User: What chemical problem does this site on the DUF4143 domain-containing protein from Hyphomicrobium pose for a nanobody?

Target sequence: MTLLMREIMVALTGKRFPLEDEKATQSAIWDVFRFQTVYGASREVRVAGGIIDFLIDDVGIEVKIKGQAASIMRQLRAYADEPAISGLILVTSKPVALGPTIGGKPVAVFDMARAWL

Starting nanobody: QVQLQESGGGLVQAGGSLRLSCAVSGITISTITMYWYRQAPGKQRELVAIITTKGPTLYADSAKGRFTISRDNTKNTVYLQMDNLKPEDTAVYYCNASRLRLNYWGQGTQVTVSS

Backbone model:
Amino acid sequence: MTLLMREIMVALTGKRFPLEDEKATQSAIWDVFRFQTVYGASREVRVAGGIIDFLIDDVGIEVKIKGQAASIMRQLRAYADEPAISGLILVTSKPVALGPTIGGKPVAVFDMARAWL
Amino acid sequence: QVQLQESGGGLVQAGGSLRLSCAVSGITISTITMYWYRQAPGKQRELVAIITTKGPTLYADSAKGRFTISRDNTKNTVYLQMDNLKPEDTAVYYCNASRLRLNYWGQGTQVTVSS
């Protein structure tokens, strides 16, 4: 996990995000990035593989509340093909087991449910 | 102090080209994410282009294929080459340097594209 990825994970830690509504979750995370802790975030950025929810420098951040692990993995691998992305963070409300890399790029999971306890 | 100064704006006919410059002092541009934004009257500021610290670039859909962001690390300057300009490209263009808690803006340069 890169230093920037760690800093982003710290910025999200201890904050309670909605767990059931992906759009509400994205808006709450955006508030953290824009106004409270982290500058230089962009949202809904077109990259290889589609539109990623957030980008901070070369770290892509994707919010997934629902969906099967295989579908999530396919999406993350598609984002890993983007030359502008050097690392990925999956923000999720469910336990998801990912290896330490996807497409040779570091990946981390942020479990939103932990902040509720 | 960190300063960003845009230049190179002006009036241009549709189909024409402009190159914007953003001269940066007080911070090394290869250490921070550099952006171009634009804001037309009555509209929200919108992202145009990104150059990441490692060098790869990204573009808004409206700019892709027509605009090119680049940087010259020896001059500490970021550029936006704008080709095939359209009247809807008329806006104030802003250079932005941001990373985590750092956020620096230039004052903007006007681009006006006449039909």
């Amino acid at each position: 996990m890169t230093l920037l990825m760690r800093e982003i994970m710290v910025a999200l830690t201890g904050k309670r995000f909605p767990l059931e509504d992906e759009k509400a979750t994205q808006s709450a995370i955006w508030d953290v990035f824009r106004f409270q802790t982290v500058y230089g975030a962009s949202r809904e950025v077109r990259v290889a593989g589609g539109i990623i929810d957030f980008l901070i420098d070369d770290v892509g951040i994707e919010v997934k509340i629902k969906g099967q692990a295989a579908s999530i993995m396919r999406q993350l691998r598609a984002y890993a093909d983007e030359p502008a992305i050097s690392g990925l963070i999956l923000v999720t409300s469910k336990p998801v087991a990912l290896g330490p890399t996807i497409g040779g790029k570091p990946v981390a999971v942020f479990d939103m449910a932990r902040a509720w306890l | 102090q960190v300063q960003l100064q845009e230049s190179g704006g002006g009036l241009v006919q549709a189909g024409g080209s402009l190159r914007l410059s953003c001269a940066v002092s007080g911070i090394t541009i290869s250490t921070i994410t550099m952006y171009w934004y634009r804001q037309a009257p009555g509209k929200q500021r919108e992202l145009v282009a990104i150059i990441t610290t490692k060098g790869p670039t990204l573009y808004a859909d409206s700019a892709k294929g027509r605009f090119t962001i680049s940087r010259d690390n020896t001059k500490n300057t970021v550029y936006l080459q704008m080709d095939n300009l359209k009247p809807e490209d008329t806006a104030v263009y802003y250079c932005n340097a941001s990373r985590l808690r750092l956020n620096y803006w230039g004052q903007g340069t006007q681009v006006t594209v006449s039909s």

Model: The site mixes charged and oily groups, so a binder must cover hydrophobic surface without stranding charges. The target presents acidic Glu7, Asp57 and Asp58 and basic Arg46, along with Leu4, Tyr39, Val47, Pro83 and Ala84. Everything said here about structure and binding is computed, not measured. Numbering runs sequentially along each chain, without an antibody scheme.

User: What does tyrosine in place of the binder's Arg101, in CDR3, do?

Model: It is predicted to strengthen binding. Arginine only grazes the target's Thr37 and Tyr39, whereas tyrosine rests against Thr37, probably helped by its broad ring. This becomes the best design so far, the basis for further substitutions.

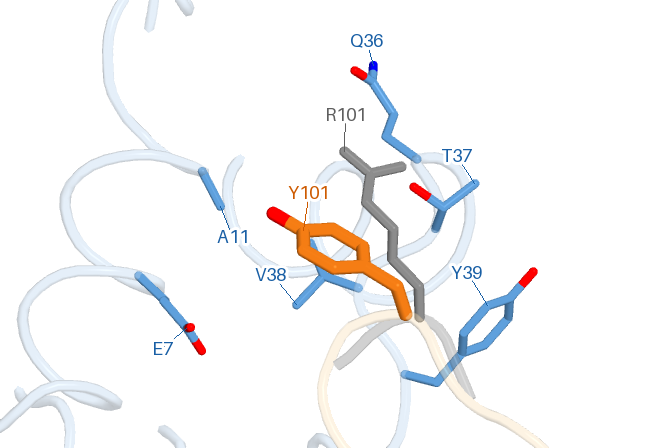
Tyrosine in place of Arg101 near Thr37 and Tyr39, with the old side chain gray, the new one orange and target residues blue. Dashes in these pictures mark polar contacts in a single prediction; a bond that most other predictions lack is treated as absent in the text.

User: And valine in place of Pro56, in CDR2?

Model: Computed binding drops sharply. Proline lies against the target's Pro83 and Ala84, and with valine no reliable pose emerges. The proline ring may hold the loop in shape, so it stays.

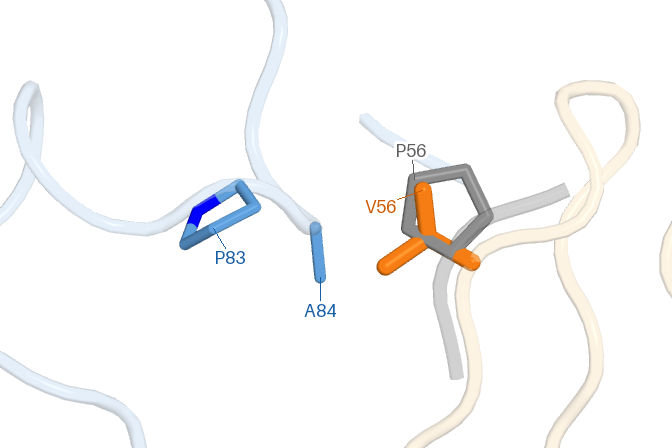
Valine in place of Pro56, near the target's Pro83 and Ala84.

User: What about isoleucine in place of Thr53, glutamate in place of Arg99 and phenylalanine in place of Tyr101?

Model: Together they are predicted to weaken binding greatly, leaving the pose uncertain. Isoleucine lacks the hydroxyl that Thr53 offers the target's Asp57, and glutamate brings negative charge near the target's Glu7. Either could matter, as could losing the tyrosine hydroxyl.

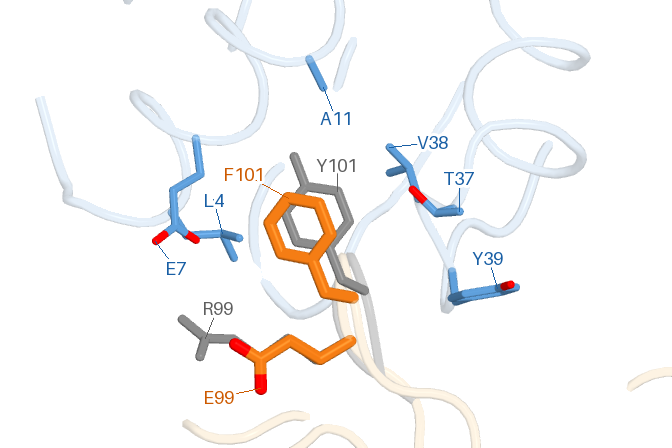
Phenylalanine in place of Tyr101 and glutamate in place of Arg99, overlaid on the earlier pose near Glu7, Thr37 and Tyr39.

User: Glutamine in place of Thr52, lysine in place of Arg99 and glutamine in place of Tyr101?

Model: Computed binding falls steeply, with no dependable pose. Thr52 sits against the target's Asp57 and Tyr101 against its Thr37, while Arg99 makes only glancing contact. This design cannot separate the three effects.

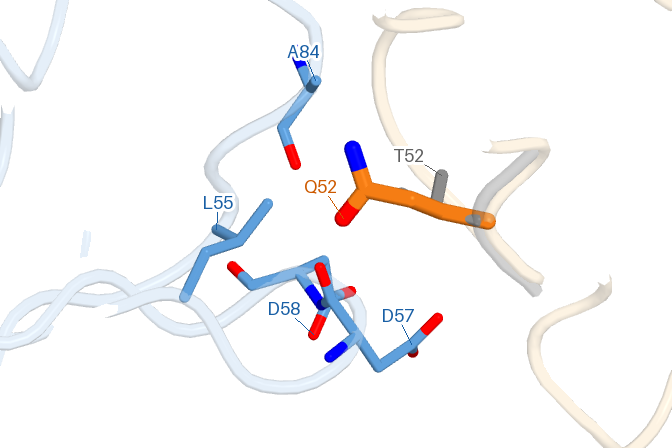
Glutamine in place of Thr52, overlaid on the earlier pose near Asp57 and Asp58.

User: How about phenylalanine in place of both Lys54 and Leu100, with arginine in place of Asn103?

Model: This is predicted to weaken binding severely, and docking is unresolved. It removes Lys54's salt bridge to the target's Asp58. It also enlarges Leu100, which touches the target's Leu4 and Glu7, and Asn103, which meets its Tyr39. Lost charge pairing and crowding are both plausible.

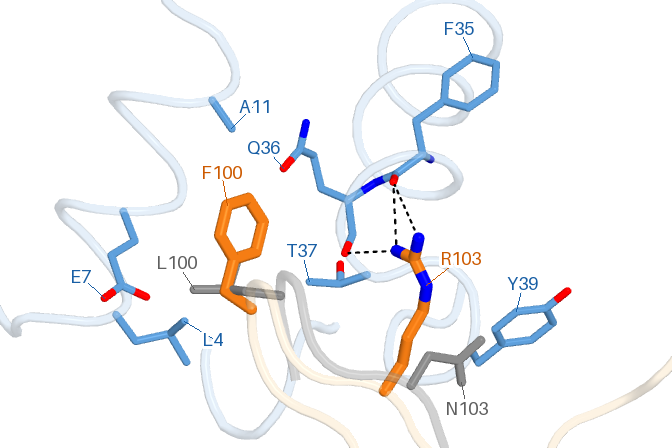
Phenylalanine in place of Leu100 and arginine in place of Asn103, near Leu4, Glu7 and Tyr39.

User: What happens with phenylalanine in place of Thr33, in CDR1?

Model: Computed binding goes far down. Threonine touches and hydrogen-bonds to the target's Asp57, while phenylalanine gives no trustworthy pose. A large nonpolar ring probably fits poorly beside that carboxylate.

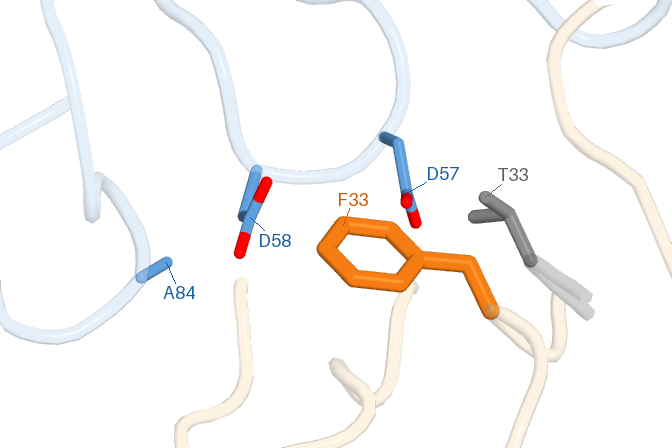
Phenylalanine in place of Thr33, near the target's Asp57 and Asp58.

User: Aspartate in place of Thr52, threonine in place of Ser98 and phenylalanine in place of Leu102?

Model: A large loss of binding is predicted, without a settled pose. Aspartate could repel the target's Asp57. The other substitutions add bulk near its Tyr39, which Ser98 contacts and Leu102 skims, so the cause remains open.

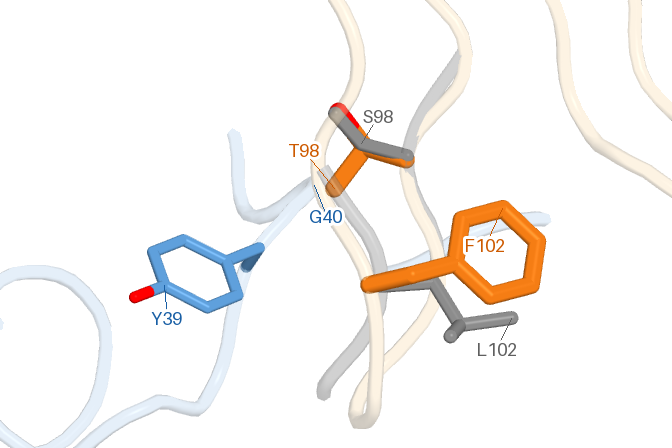
Threonine in place of Ser98 and phenylalanine in place of Leu102, overlaid on the earlier pose near Tyr39 and Gly40.

User: Tyrosine in place of Ile50, in CDR2?

Model: It is predicted to weaken binding greatly, and the complex becomes uncertain. Isoleucine hardly reaches the target's Ser42 and Leu55, so its contacts explain little. There may be no room for a ring.

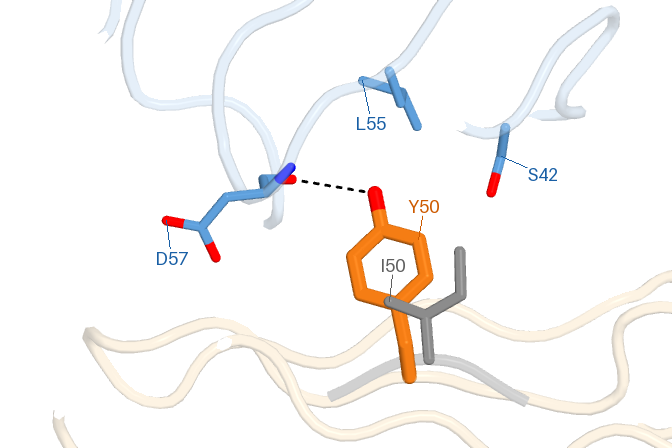
Tyrosine in place of Ile50, near the target's Ser42, Leu55 and Asp57.

User: What does glutamine in place of Thr52 do alone?

Model: Computed binding plunges, again without a reliable pose. This substitution could therefore account for the loss in the earlier design containing it. Compact threonine seems to fit against the target's Asp57 where a longer side chain does not.

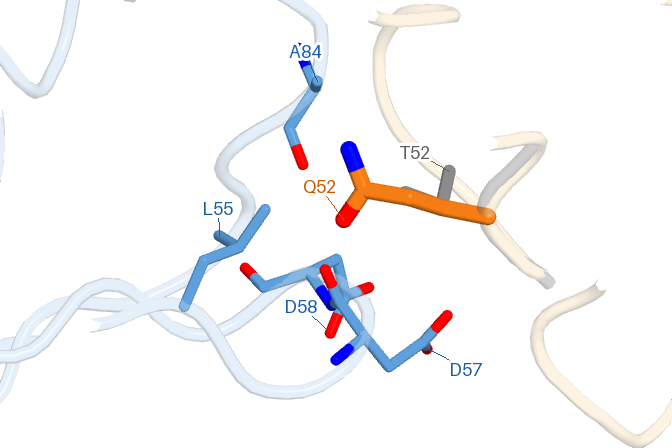
Glutamine in place of Thr52, overlaid on the earlier pose near Leu55, Asp57 and Ala84.

User: Tyrosine in place of Thr33, with tryptophan in place of Pro56?

Model: The pair is predicted to weaken binding heavily, and no clear pose forms. Large rings replace small residues that nestle against the target's Asp57 and its Pro83 and Ala84, respectively. Crowding at either spot is plausible.

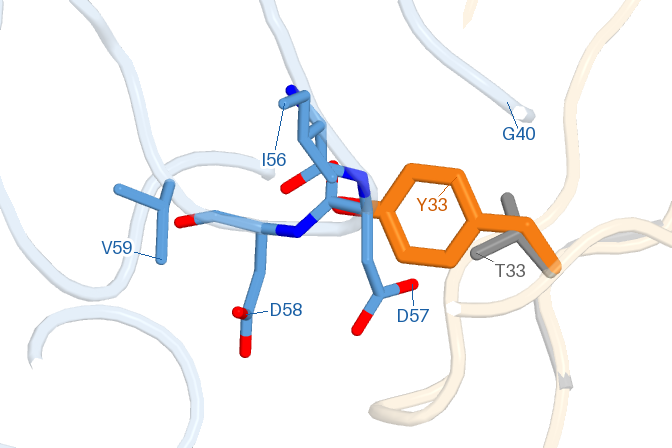
Tyrosine in place of Thr33, overlaid on the earlier pose near Gly40, Asp57 and Asp58.

User: Phenylalanine in place of Thr33, with tyrosine in place of Leu100?

Model: Computed binding is much lower, with the pose in doubt. Phenylalanine beside the target's Asp57 already has that effect alone. We learn little about tyrosine replacing Leu100, whose backbone hydrogen-bonds to that of the target's Tyr39.

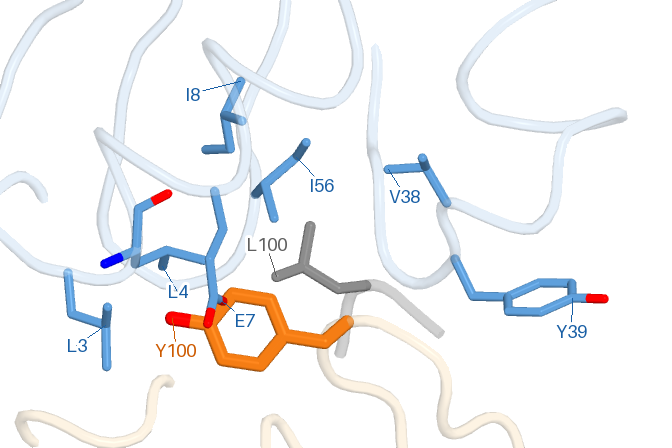
Tyrosine in place of Leu100, overlaid on the earlier pose near Leu4, Glu7 and Tyr39.

User: Isoleucine in place of Leu58, in CDR2, and alanine in place of Ser98, in CDR3?

Model: Computed binding goes up. Isoleucine keeps leucine's contacts with the target's Val47 and Ala84 and also reaches Glu82. Alanine still lies against the target's Tyr39, suggesting the serine hydroxyl is dispensable. Either may supply the gain, and both carry forward in the best design so far.

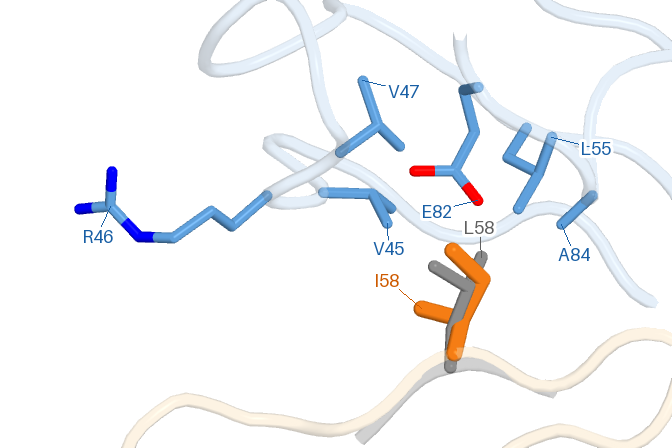
Isoleucine in place of Leu58, near the target's Val47, Glu82 and Ala84.

User: Phenylalanine in place of Thr33, asparagine in place of Thr52 and isoleucine in place of Pro56?

Model: These are predicted to weaken binding drastically, yielding no credible pose. They disturb both threonines on the target's Asp57 and the proline on its Pro83 and Ala84. Each position has already proved sensitive to a lone substitution.

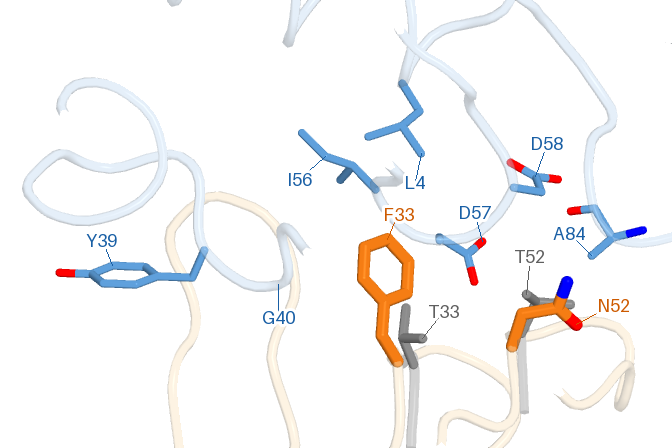
Phenylalanine in place of Thr33 and asparagine in place of Thr52, near Asp57 and Asp58.

User: And tyrosine in place of Thr57, in the binder's CDR2?

Model: Computed binding declines sharply, and the binder cannot be placed reliably. Threonine only brushes the target's Glu82 and Ala84, so these contacts do not explain the loss.

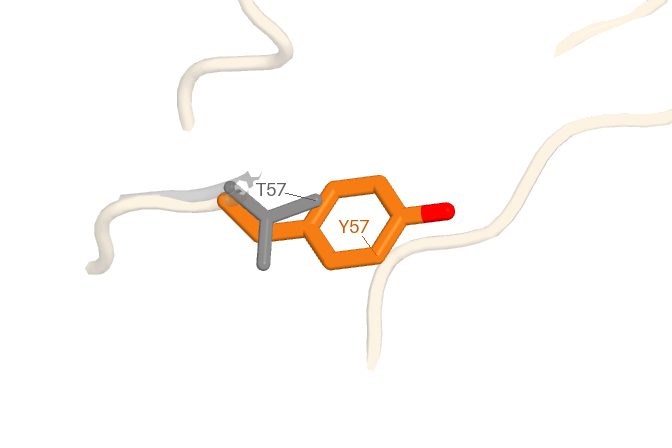
Tyrosine in place of Thr57, with no target residue close enough to be drawn.

User: Alanine in place of Thr33, isoleucine in place of Leu100 and arginine in place of Tyr101?

Model: The combination is predicted to strengthen binding and becomes the best design so far. Alanine still touches the target's Asp57 without threonine's hydrogen bond, though the binder's Thr53 loses its packing there. Isoleucine preserves the contacts with the target's Leu4 and Glu7 and the backbone bond to Tyr39.

Arginine trades tyrosine's backbone hydrogen bond with the target's Thr37 for a salt bridge to Glu7, which the binder's Arg99 now pairs with too. The starting Arg101 lacks this bridge, so its value seems to depend on its surroundings. No substitution can be credited alone.

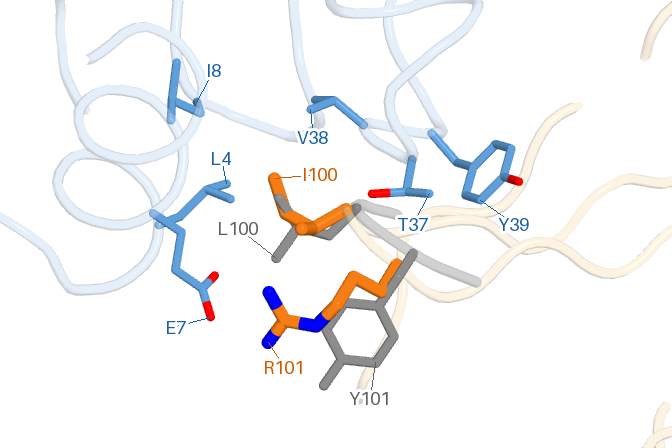
Isoleucine in place of Leu100 and arginine in place of Tyr101, near Leu4, Glu7, Thr37 and Tyr39.

User: Threonine in place of both Ile58 and Ile100?

Model: Computed binding goes down a long way. Position 58 leaves the target's Glu82 and Ala84 and merely grazes Val45 and Leu55. Position 100 keeps the target's Glu7 and the backbone bond to Tyr39 but loses Leu4. Threonine is branched like isoleucine but smaller and polar, so lost hydrophobic contact is the likely cost.

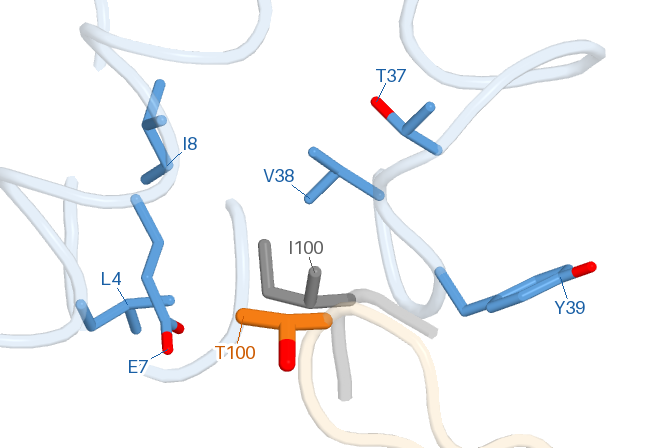
Threonine in place of Ile100, near the target's Leu4, Glu7 and Tyr39.

User: Proline in place of Thr52, arginine in place of Ile58 and phenylalanine in place of Arg99?

Model: Much weaker binding is predicted, with no convincing pose. Phenylalanine cannot keep Arg99's salt bridge to the target's Glu7. Proline may distort CDR2 beside the target's Asp57, and arginine puts charge where isoleucine meets its Glu82 and Ala84. Any could contribute.

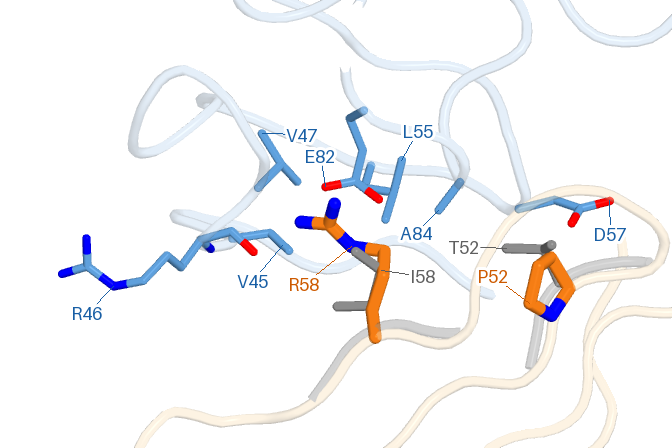
Arginine in place of Ile58 and proline in place of Thr52, overlaid on the earlier pose near Asp57, Glu82 and Ala84.

User: Asparagine in place of Ile58, with tryptophan in place of Leu102?

Model: They are predicted to weaken binding substantially. Asparagine hydrogen-bonds to the backbone of the target's Arg46 but gives up Glu82 and Ala84. Tryptophan, like leucine, scarcely meets the target's Tyr39. The binder's Ile50 and Ile100 gain contacts with the target's Asp57 and Val38, respectively, without compensating. Lost packing at 58 is a plausible cause, though it is not isolated.

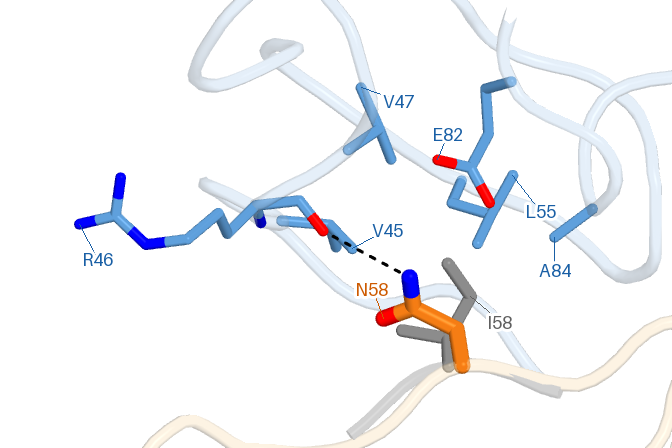
Asparagine in place of Ile58, near the target's Arg46, Glu82 and Ala84.

User: Which design comes out best overall?

Model: The one that differs from the start by Ala33, Ile58, Ala98 and Ile100, with Arg101 restored. Its computed binding is far stronger than the start's, and its interface is confidently predicted.

Final sequence: QVQLQESGGGLVQAGGSLRLSCAVSGITISTIAMYWYRQAPGKQRELVAIITTKGPTIYADSAKGRFTISRDNTKNTVYLQMDNLKPEDTAVYYCNAARIRLNYWGQGTQVTVSS

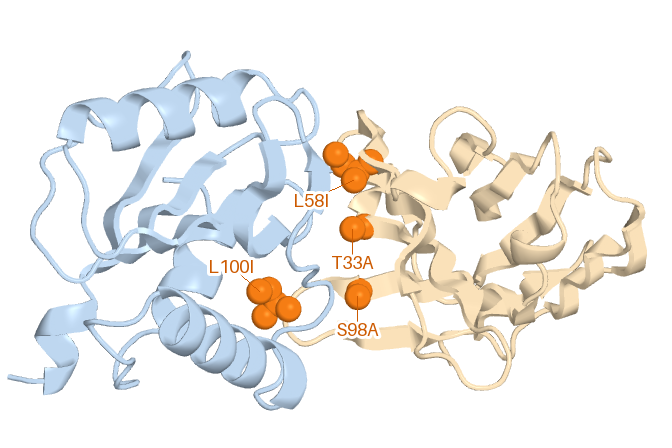
The whole final complex, with the target pale blue, the binder pale orange and side chains that differ from the start as orange spheres.

User: So what does this target want from a binder?

Model: The predictions favor compact residues around the target's Asp57: the binder's Ala33, Thr52 and hydrogen-bonding Thr53. They favor Pro56 against the target's Pro83 and Ala84, and aliphatic side chains at 58 and 100, facing its Ala84 and Leu4.

The favored design pairs the binder's Lys54 with Asp58, Asp61 with Arg46, and Arg99 and Arg101 with Glu7. It also sets the binder's Ala98 and Asn103 against the target's Tyr39, and Tyr35 against the Gly40 backbone, though none of these three is changed alone.

The predictions disfavor aromatic rings at binder positions 33, 50 and 57, glutamine at 52 and valine at 56. Polar residues at 58 or 100 also look unfavorable, although that evidence comes only from combined substitutions.